A phenylalanine on a helix of Csm2, a CRISPR system Cms protein from Clostridia, offered an aromatic face to an 87-residue minibinder. No binding was measured for this work, and every structure and outcome described is a prediction.

The target sequence was: MKTEDYVGKAERLMEYLSEVITTSKIRDLLSQVNELYNDIILESGETLDKKYVEAIRHLKVRMIYDAGRDRQDRLTRDERRNPKLRDGKLRYFFNETGLLDMVNDIGNSRQKFLEYCRYFEALVAYHKFYGGK

The starting binder was: LSERKKRNFRKFFADFMALVAEIEADVARKRAAAPGGGERPLYKFATNQQQADLRAQRIGLEYYIEQAGSATPAERDTLRRVNRLLA

Computed backbone of the complex, before any changes:
Amino acid sequence: MKTEDYVGKAERLMEYLSEVITTSKIRDLLSQVNELYNDIILESGETLDKKYVEAIRHLKVRMIYDAGRDRQDRLTRDERRNPKLRDGKLRYFFNETGLLDMVNDIGNSRQKFLEYCRYFEALVAYHKFYGGK
Amino acid sequence: LSERKKRNFRKFFADFMALVAEIEADVARKRAAAPGGGERPLYKFATNQQQADLRAQRIGLEYYIEQAGSATPAERDTLRRVNRLLA
Repeated sequence: MKTEDYVGKAERLMEYLSEVITTSKIRDLLSQVNELYNDIILESGETLDKKYVEAIRHLKVRMIYDAGRDRQDRLTRDERRNPKLRDGKLRYFFNETGLLDMVNDIGNSRQKFLEYCRYFEALVAYHKFYGGK
Repeated sequence: LSERKKRNFRKFFADFMALVAEIEADVARKRAAAPGGGERPLYKFATNQQQADLRAQRIGLEYYIEQAGSATPAERDTLRRVNRLLA
């Protein structure tokens, strides 16, 4: 995926997703990705060691867990009636952005992990740009 | 660039400049207090959250500059400071 492609995508998505996820939540998720980023950028090879592949898969597991624990009592009455929010705001956010499913596309590729990070960072930028809180 | 995008950018950039200054001060304090701190890169004194925020907002700033066709002096200064913090 080209850099221009996912920055533009992130902008379009956050025009309607900015109020779906809080600043605290999106930054917390990005911070977890950043822990791996700091280790991985020190590596010179394009194929990630198995420990990093497992850590990336663990990120997906944590995101699934977070989406499953997204509290139903945080939905307003109108939001509970919205079929797109049936499984919670965080699940909806992941479905629309593709952040959860894209983890599978990384495999052991350093380049694809860095592209995933840049896409996630672009989402955070436009969350801020469109007034998410 | 629509008027809404320009307005949103002004808020975004003002907040980013404030964030950069806040992180610079925090990093400087931690570095000055640490034994041998002057020999370690600045990013080691920024939290994971601070680093992630800088990288994310740098993307937003760079993309806006590309769409605008040029960077203002303040925007160039901000990029320079962010790049120094993350080096």

The binder's first helix lay against target K128 and that phenylalanine, F129. Its second helix ran from target R27, N34 and N38 past E121 to V7. Each mutant was made from the current lead, initially the starting binder, and compared with it.

E66Q was computed to be strongly unfavorable and was dropped. Neither the glutamate nor the glutamine, on the binder's second helix, made steady contact with the target. The binder adopted a different pose, but local contacts did not explain why.

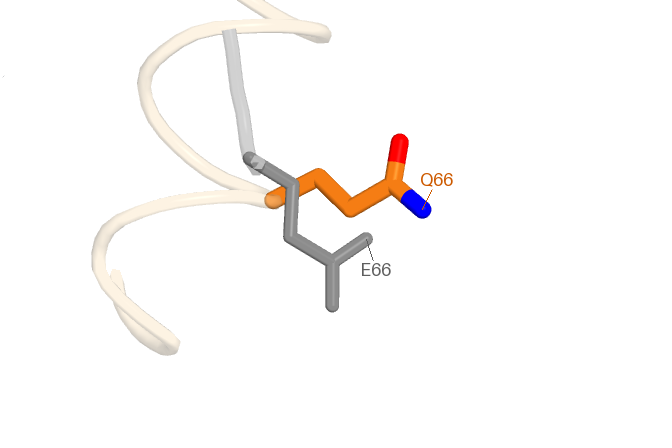
E66Q, with the old binder laid onto the new pose and no target residue near enough to draw; close-ups show old side chains in gray, new ones in orange and target residues in blue. Each close-up shows one of several predicted models, with close polar atoms joined by dashes; the text follows the consensus of the predictions, so the two can differ.

Y63H came out ahead in the prediction and became the current lead. The tyrosine, late in the second helix, had rested against target V7. Histidine kept that contact and added a hydrogen bond to target Y126, while binder K5 gained contact with F129. The smaller ring may have placed a polar atom better for reaching Y126.

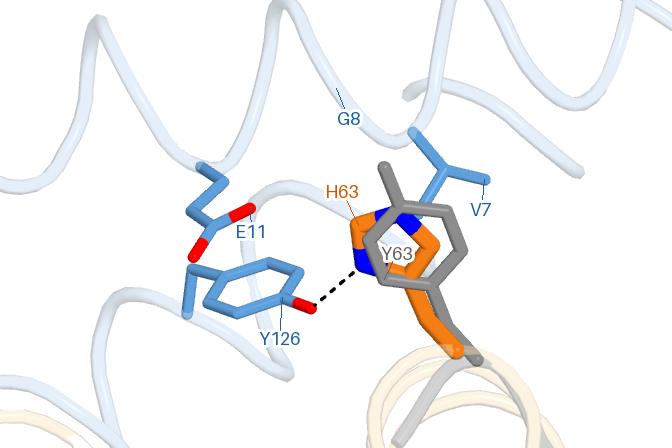
Y63H with target V7, G8, E11 and Y126.

A56E was predicted to destabilize the complex severely. The alanine, midway along the second helix, had nestled against target E121 and V124. Glutamate also reached target L30, but probably at the cost of crowding an acid beside E121. Binder D15 lost its salt bridge to K128, and binder N48 its backbone hydrogen bond to N34, suggesting a disturbance across the interface.

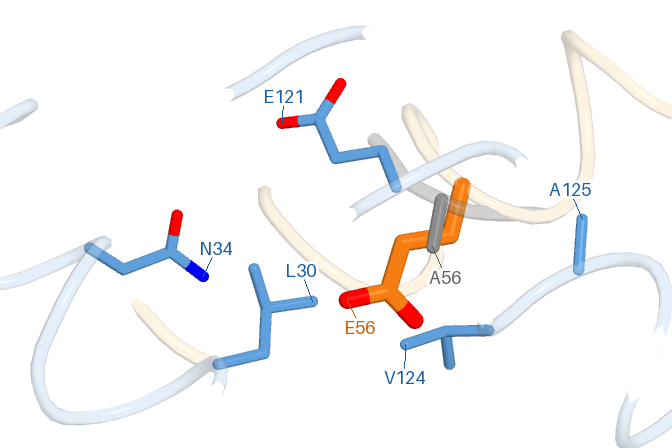
A56E with target L30, N34, E121, V124 and A125.

R55A with I59L, both in the second helix, was far inferior by the score. The arginine had hydrogen-bonded to target N34, leaned on Y37 and formed a salt bridge with E121, whereas alanine only grazed E121. Leucine retained the isoleucine's contacts with target E121 and A122 but lost V7 and R118. Either mutation, or both, could have been responsible.

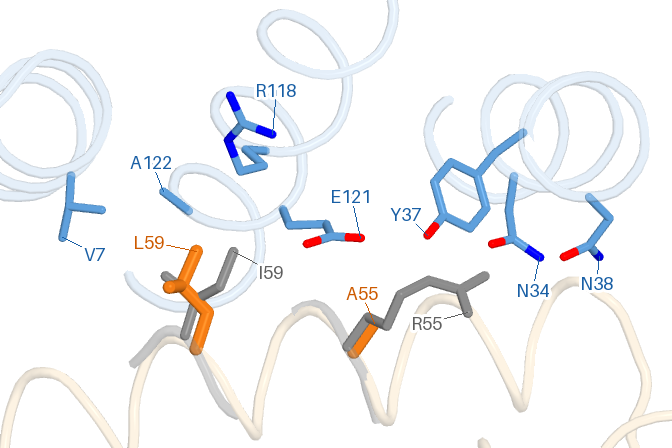
R55A and I59L with target V7, N34, Y37, R118, E121 and A122.

N48R with A56R came out far behind in the prediction. The asparagine, early in the second helix, had hydrogen-bonded to target N34 and touched E35. The mutant could not be placed reliably, so its contacts were unknown. A long arginine in the alanine's snug position was a plausible cause, though inseparable from the loss of the asparagine.

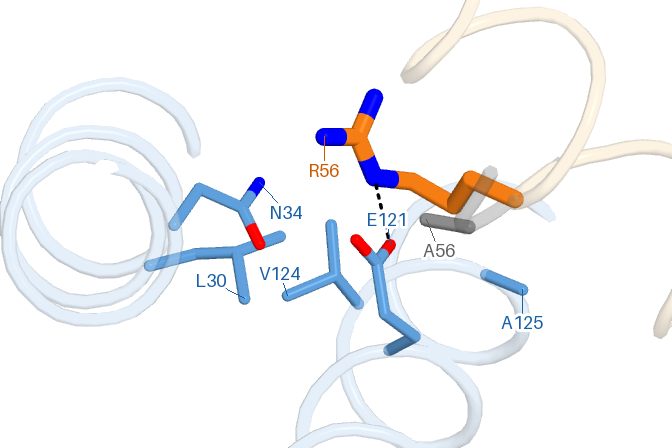
A56R with target L30, N34, E121, V124 and A125.

A52D with A56F was computed to be highly unfavorable. These alanines, a helical turn apart, had fitted against target L30 and N34 and against E121 and V124, respectively. Again no trustworthy binding arrangement emerged. An acid beside a leucine or a bulky ring in a tight space might each have prevented the helix from seating.

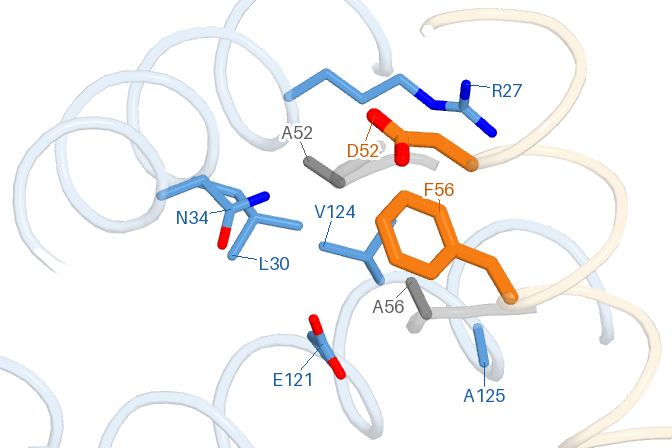
A52D and A56F with target R27, L30, N34, E121 and V124.

N8L with E66Q was predicted to stabilize the complex, and both mutations passed into the current lead. In the first helix, the asparagine had touched only target F129; leucine lay against both F129 and Y130, while binder K5 lost its contact with F129. Q66 again had no lasting partner. A nonpolar side chain suited two aromatic rings, making leucine an attractive explanation, but it was never tested alone, and E66Q had previously been tried in a different background.

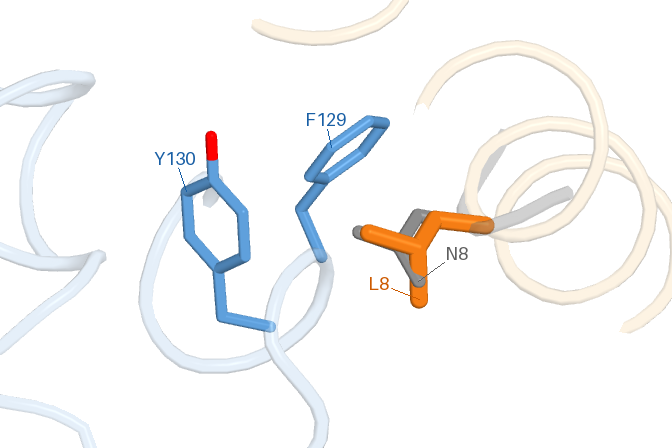
N8L with target F129 and Y130.

F9Y with R55H came out about level in the prediction and was not retained. Tyrosine preserved the first helix's contact with target F129. Histidine still touched target E121 but gave up the salt bridge and the contacts with N34 and Y37. Those arginine interactions therefore appeared dispensable, at least alongside Y9.

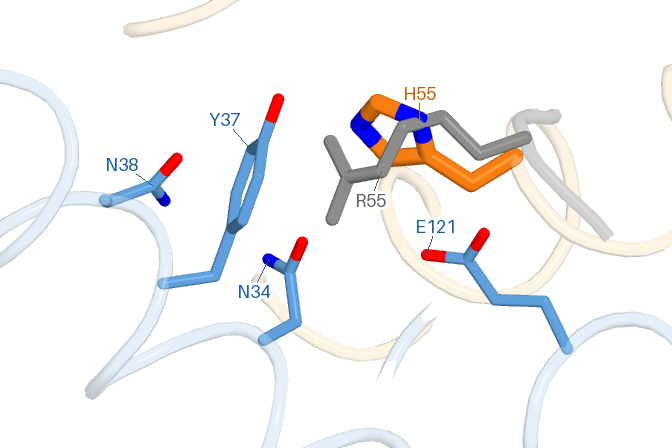
R55H with target N34, Y37, N38 and E121.

K5Y was computed to be neutral, leaving the current lead in place. Near the start of the first helix, a salt bridge to target E11 gave way to a hydrogen bond with it and contact with both E11 and F129. The added aromatic surface may simply have offset the lost charge pairing.

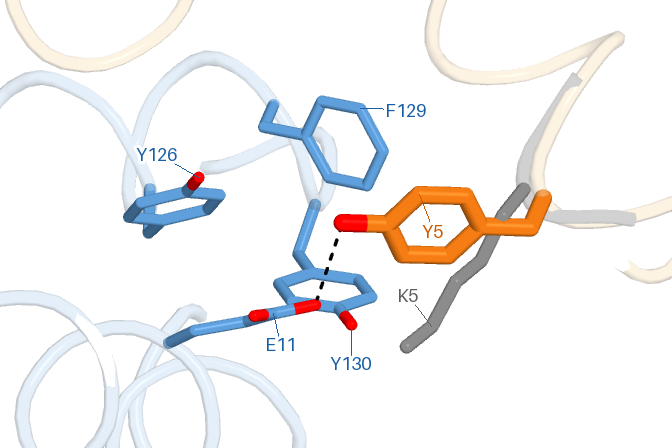
K5Y with target E11, Y126, F129 and Y130.

H63S was roughly equivalent by the score and was set aside. Serine kept the hydrogen bond to target Y126 without the histidine's close fit against V7 and Y126, and binder I59 lost contact with R118. A ring was apparently unnecessary at this position.

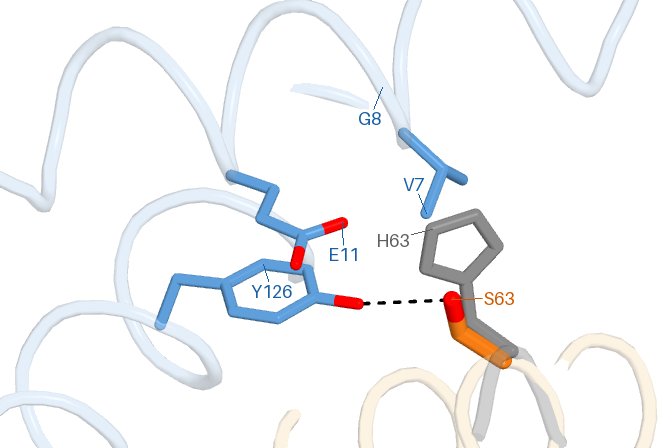
H63S with target V7, G8, E11 and Y126.

A56S was predicted neither to stabilize nor to destabilize the complex appreciably, so alanine stayed. Serine maintained the contacts with target E121 and V124 and added hydrogen bonding to the backbone at E121 and A125. It was presumably small enough to fit, although the new bonding brought no net gain.

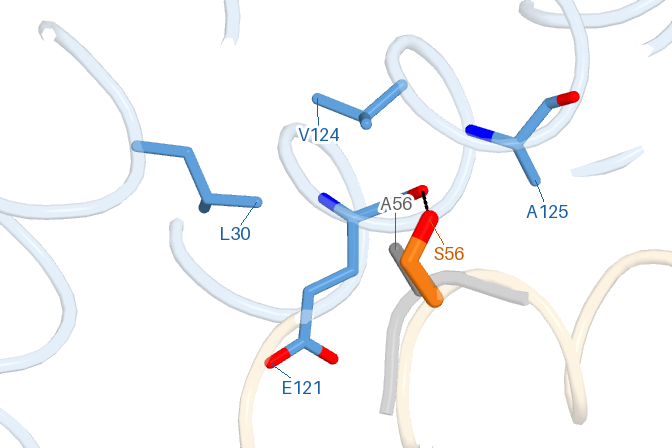
A56S with target L30, E121, V124 and A125.

K5N with Q49I was computed to make little difference, and neither was kept. Asparagine touched target F129 in place of the lysine's salt bridge to E11. Early in the second helix, isoleucine lay against target R27 as glutamine had, plausibly because arginine's hydrocarbon stem can accommodate either neighbor.

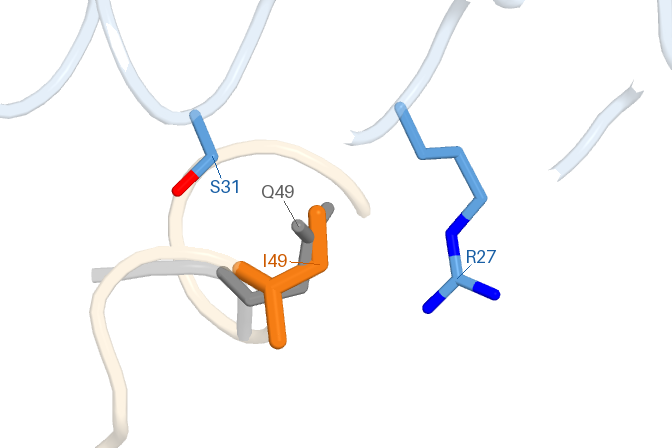
Q49I with target R27 and S31.

Y43R with H63R finished about even with the current lead in the prediction and was not adopted. Binder position 43, in a loop, had no persistent target contact with either residue. R63 stayed against target V7 and Y126 but exchanged the hydrogen bond to Y126 for a salt bridge with E11, perhaps one polar interaction substituting for another.

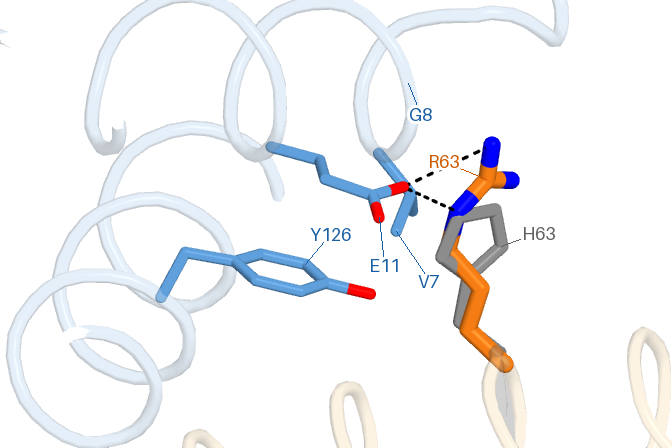
H63R with target V7, G8, E11 and Y126.

F12A was inferior by the score. The phenylalanine, in the first helix, had covered both target K128 and F129, whereas alanine reached only F129. Removing the ring probably left the nonpolar part of the lysine less well covered.

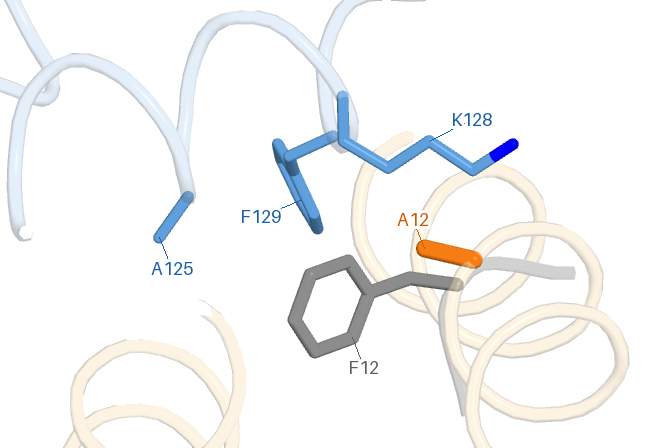
F12A with target A125, K128 and F129.

R55K was computed to be essentially neutral and was not carried forward. Lysine reproduced the hydrogen bond to target N34 and the salt bridge to E121, as expected of another long, basic side chain. Contact with Y37 disappeared, as did binder N48's hydrogen bond to N38, without evident cost.

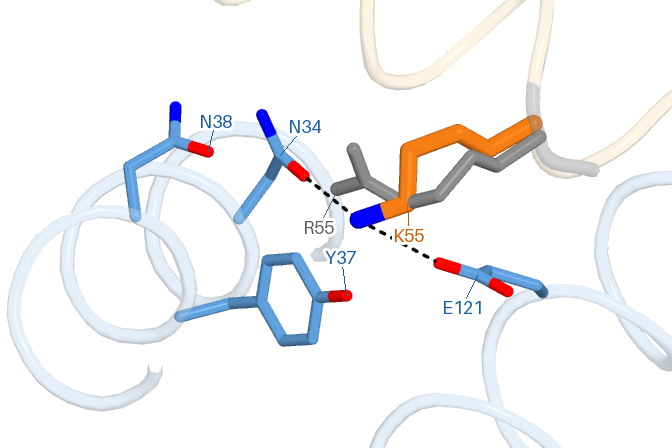
R55K with target N34, Y37, N38 and E121.

F12L was predicted to destabilize the complex greatly. Leucine still touched target K128 and F129, but two salt bridges vanished: binder R4 to target E15, and binder D15 to target K128. The branched side chain may have seated the first helix differently from the flat ring. Together with F12A, this suggested that nonpolar character alone was insufficient here.

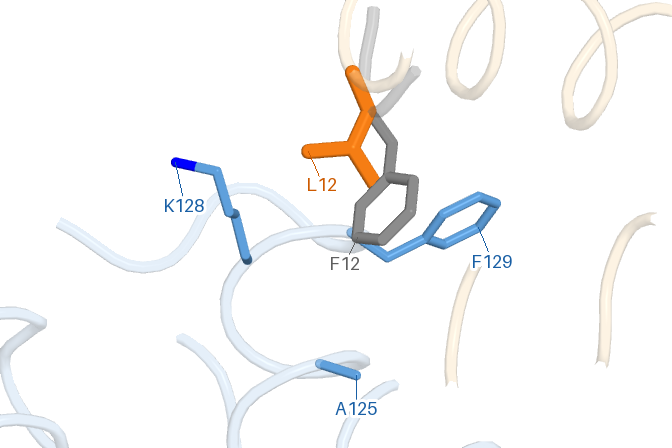
F12L with target A125, K128 and F129.

The best design overall carried N8L, Y63H and E66Q. It came out far ahead of the starting binder, with a confidently predicted interface.

Its sequence was: LSERKKRLFRKFFADFMALVAEIEADVARKRAAAPGGGERPLYKFATNQQQADLRAQRIGLEHYIQQAGSATPAERDTLRRVNRLLA

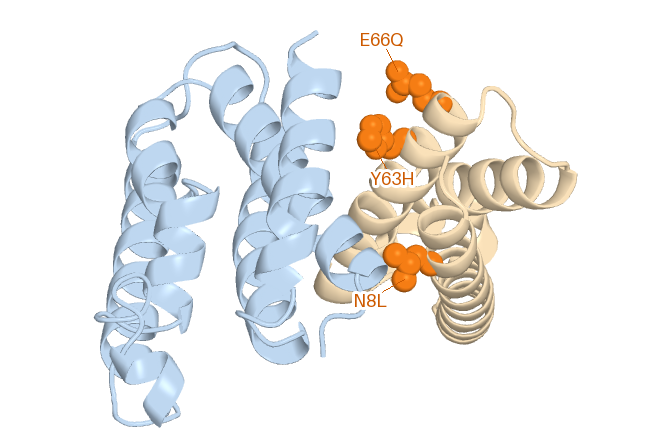
The final complex, with the target in pale blue, the binder in pale orange and side chains that differ from the start as orange spheres.

For the first helix, the predictions favored a nonpolar cluster around target K128, F129 and Y130. It comprised phenylalanine at binder position 12, an aromatic ring at 9 and leucine at 8, the last supported only together with E66Q. Salt bridges from binder R4, K5 and D15 flanked the cluster, although position 5 accepted uncharged residues.

For the second helix, they favored a small residue at 56, alanine or serine, against target E121 and V124. At 63 they favored histidine over tyrosine, with serine and, in a double mutant, arginine doing about as well; all three found a polar partner in target Y126 or E11. Position 55 accepted arginine, lysine or, alongside F9Y, histidine. Binder N48 hydrogen-bonded around target N34, A52 fitted against L30, and I59 spanned V7 to A122, making these prudent to retain, though none was mutated alone. The predictions argued against acidic or, less directly, bulky residues at 56, against alanine or leucine at 12, and against assuming that a position without target contacts, such as 66, was safe to change.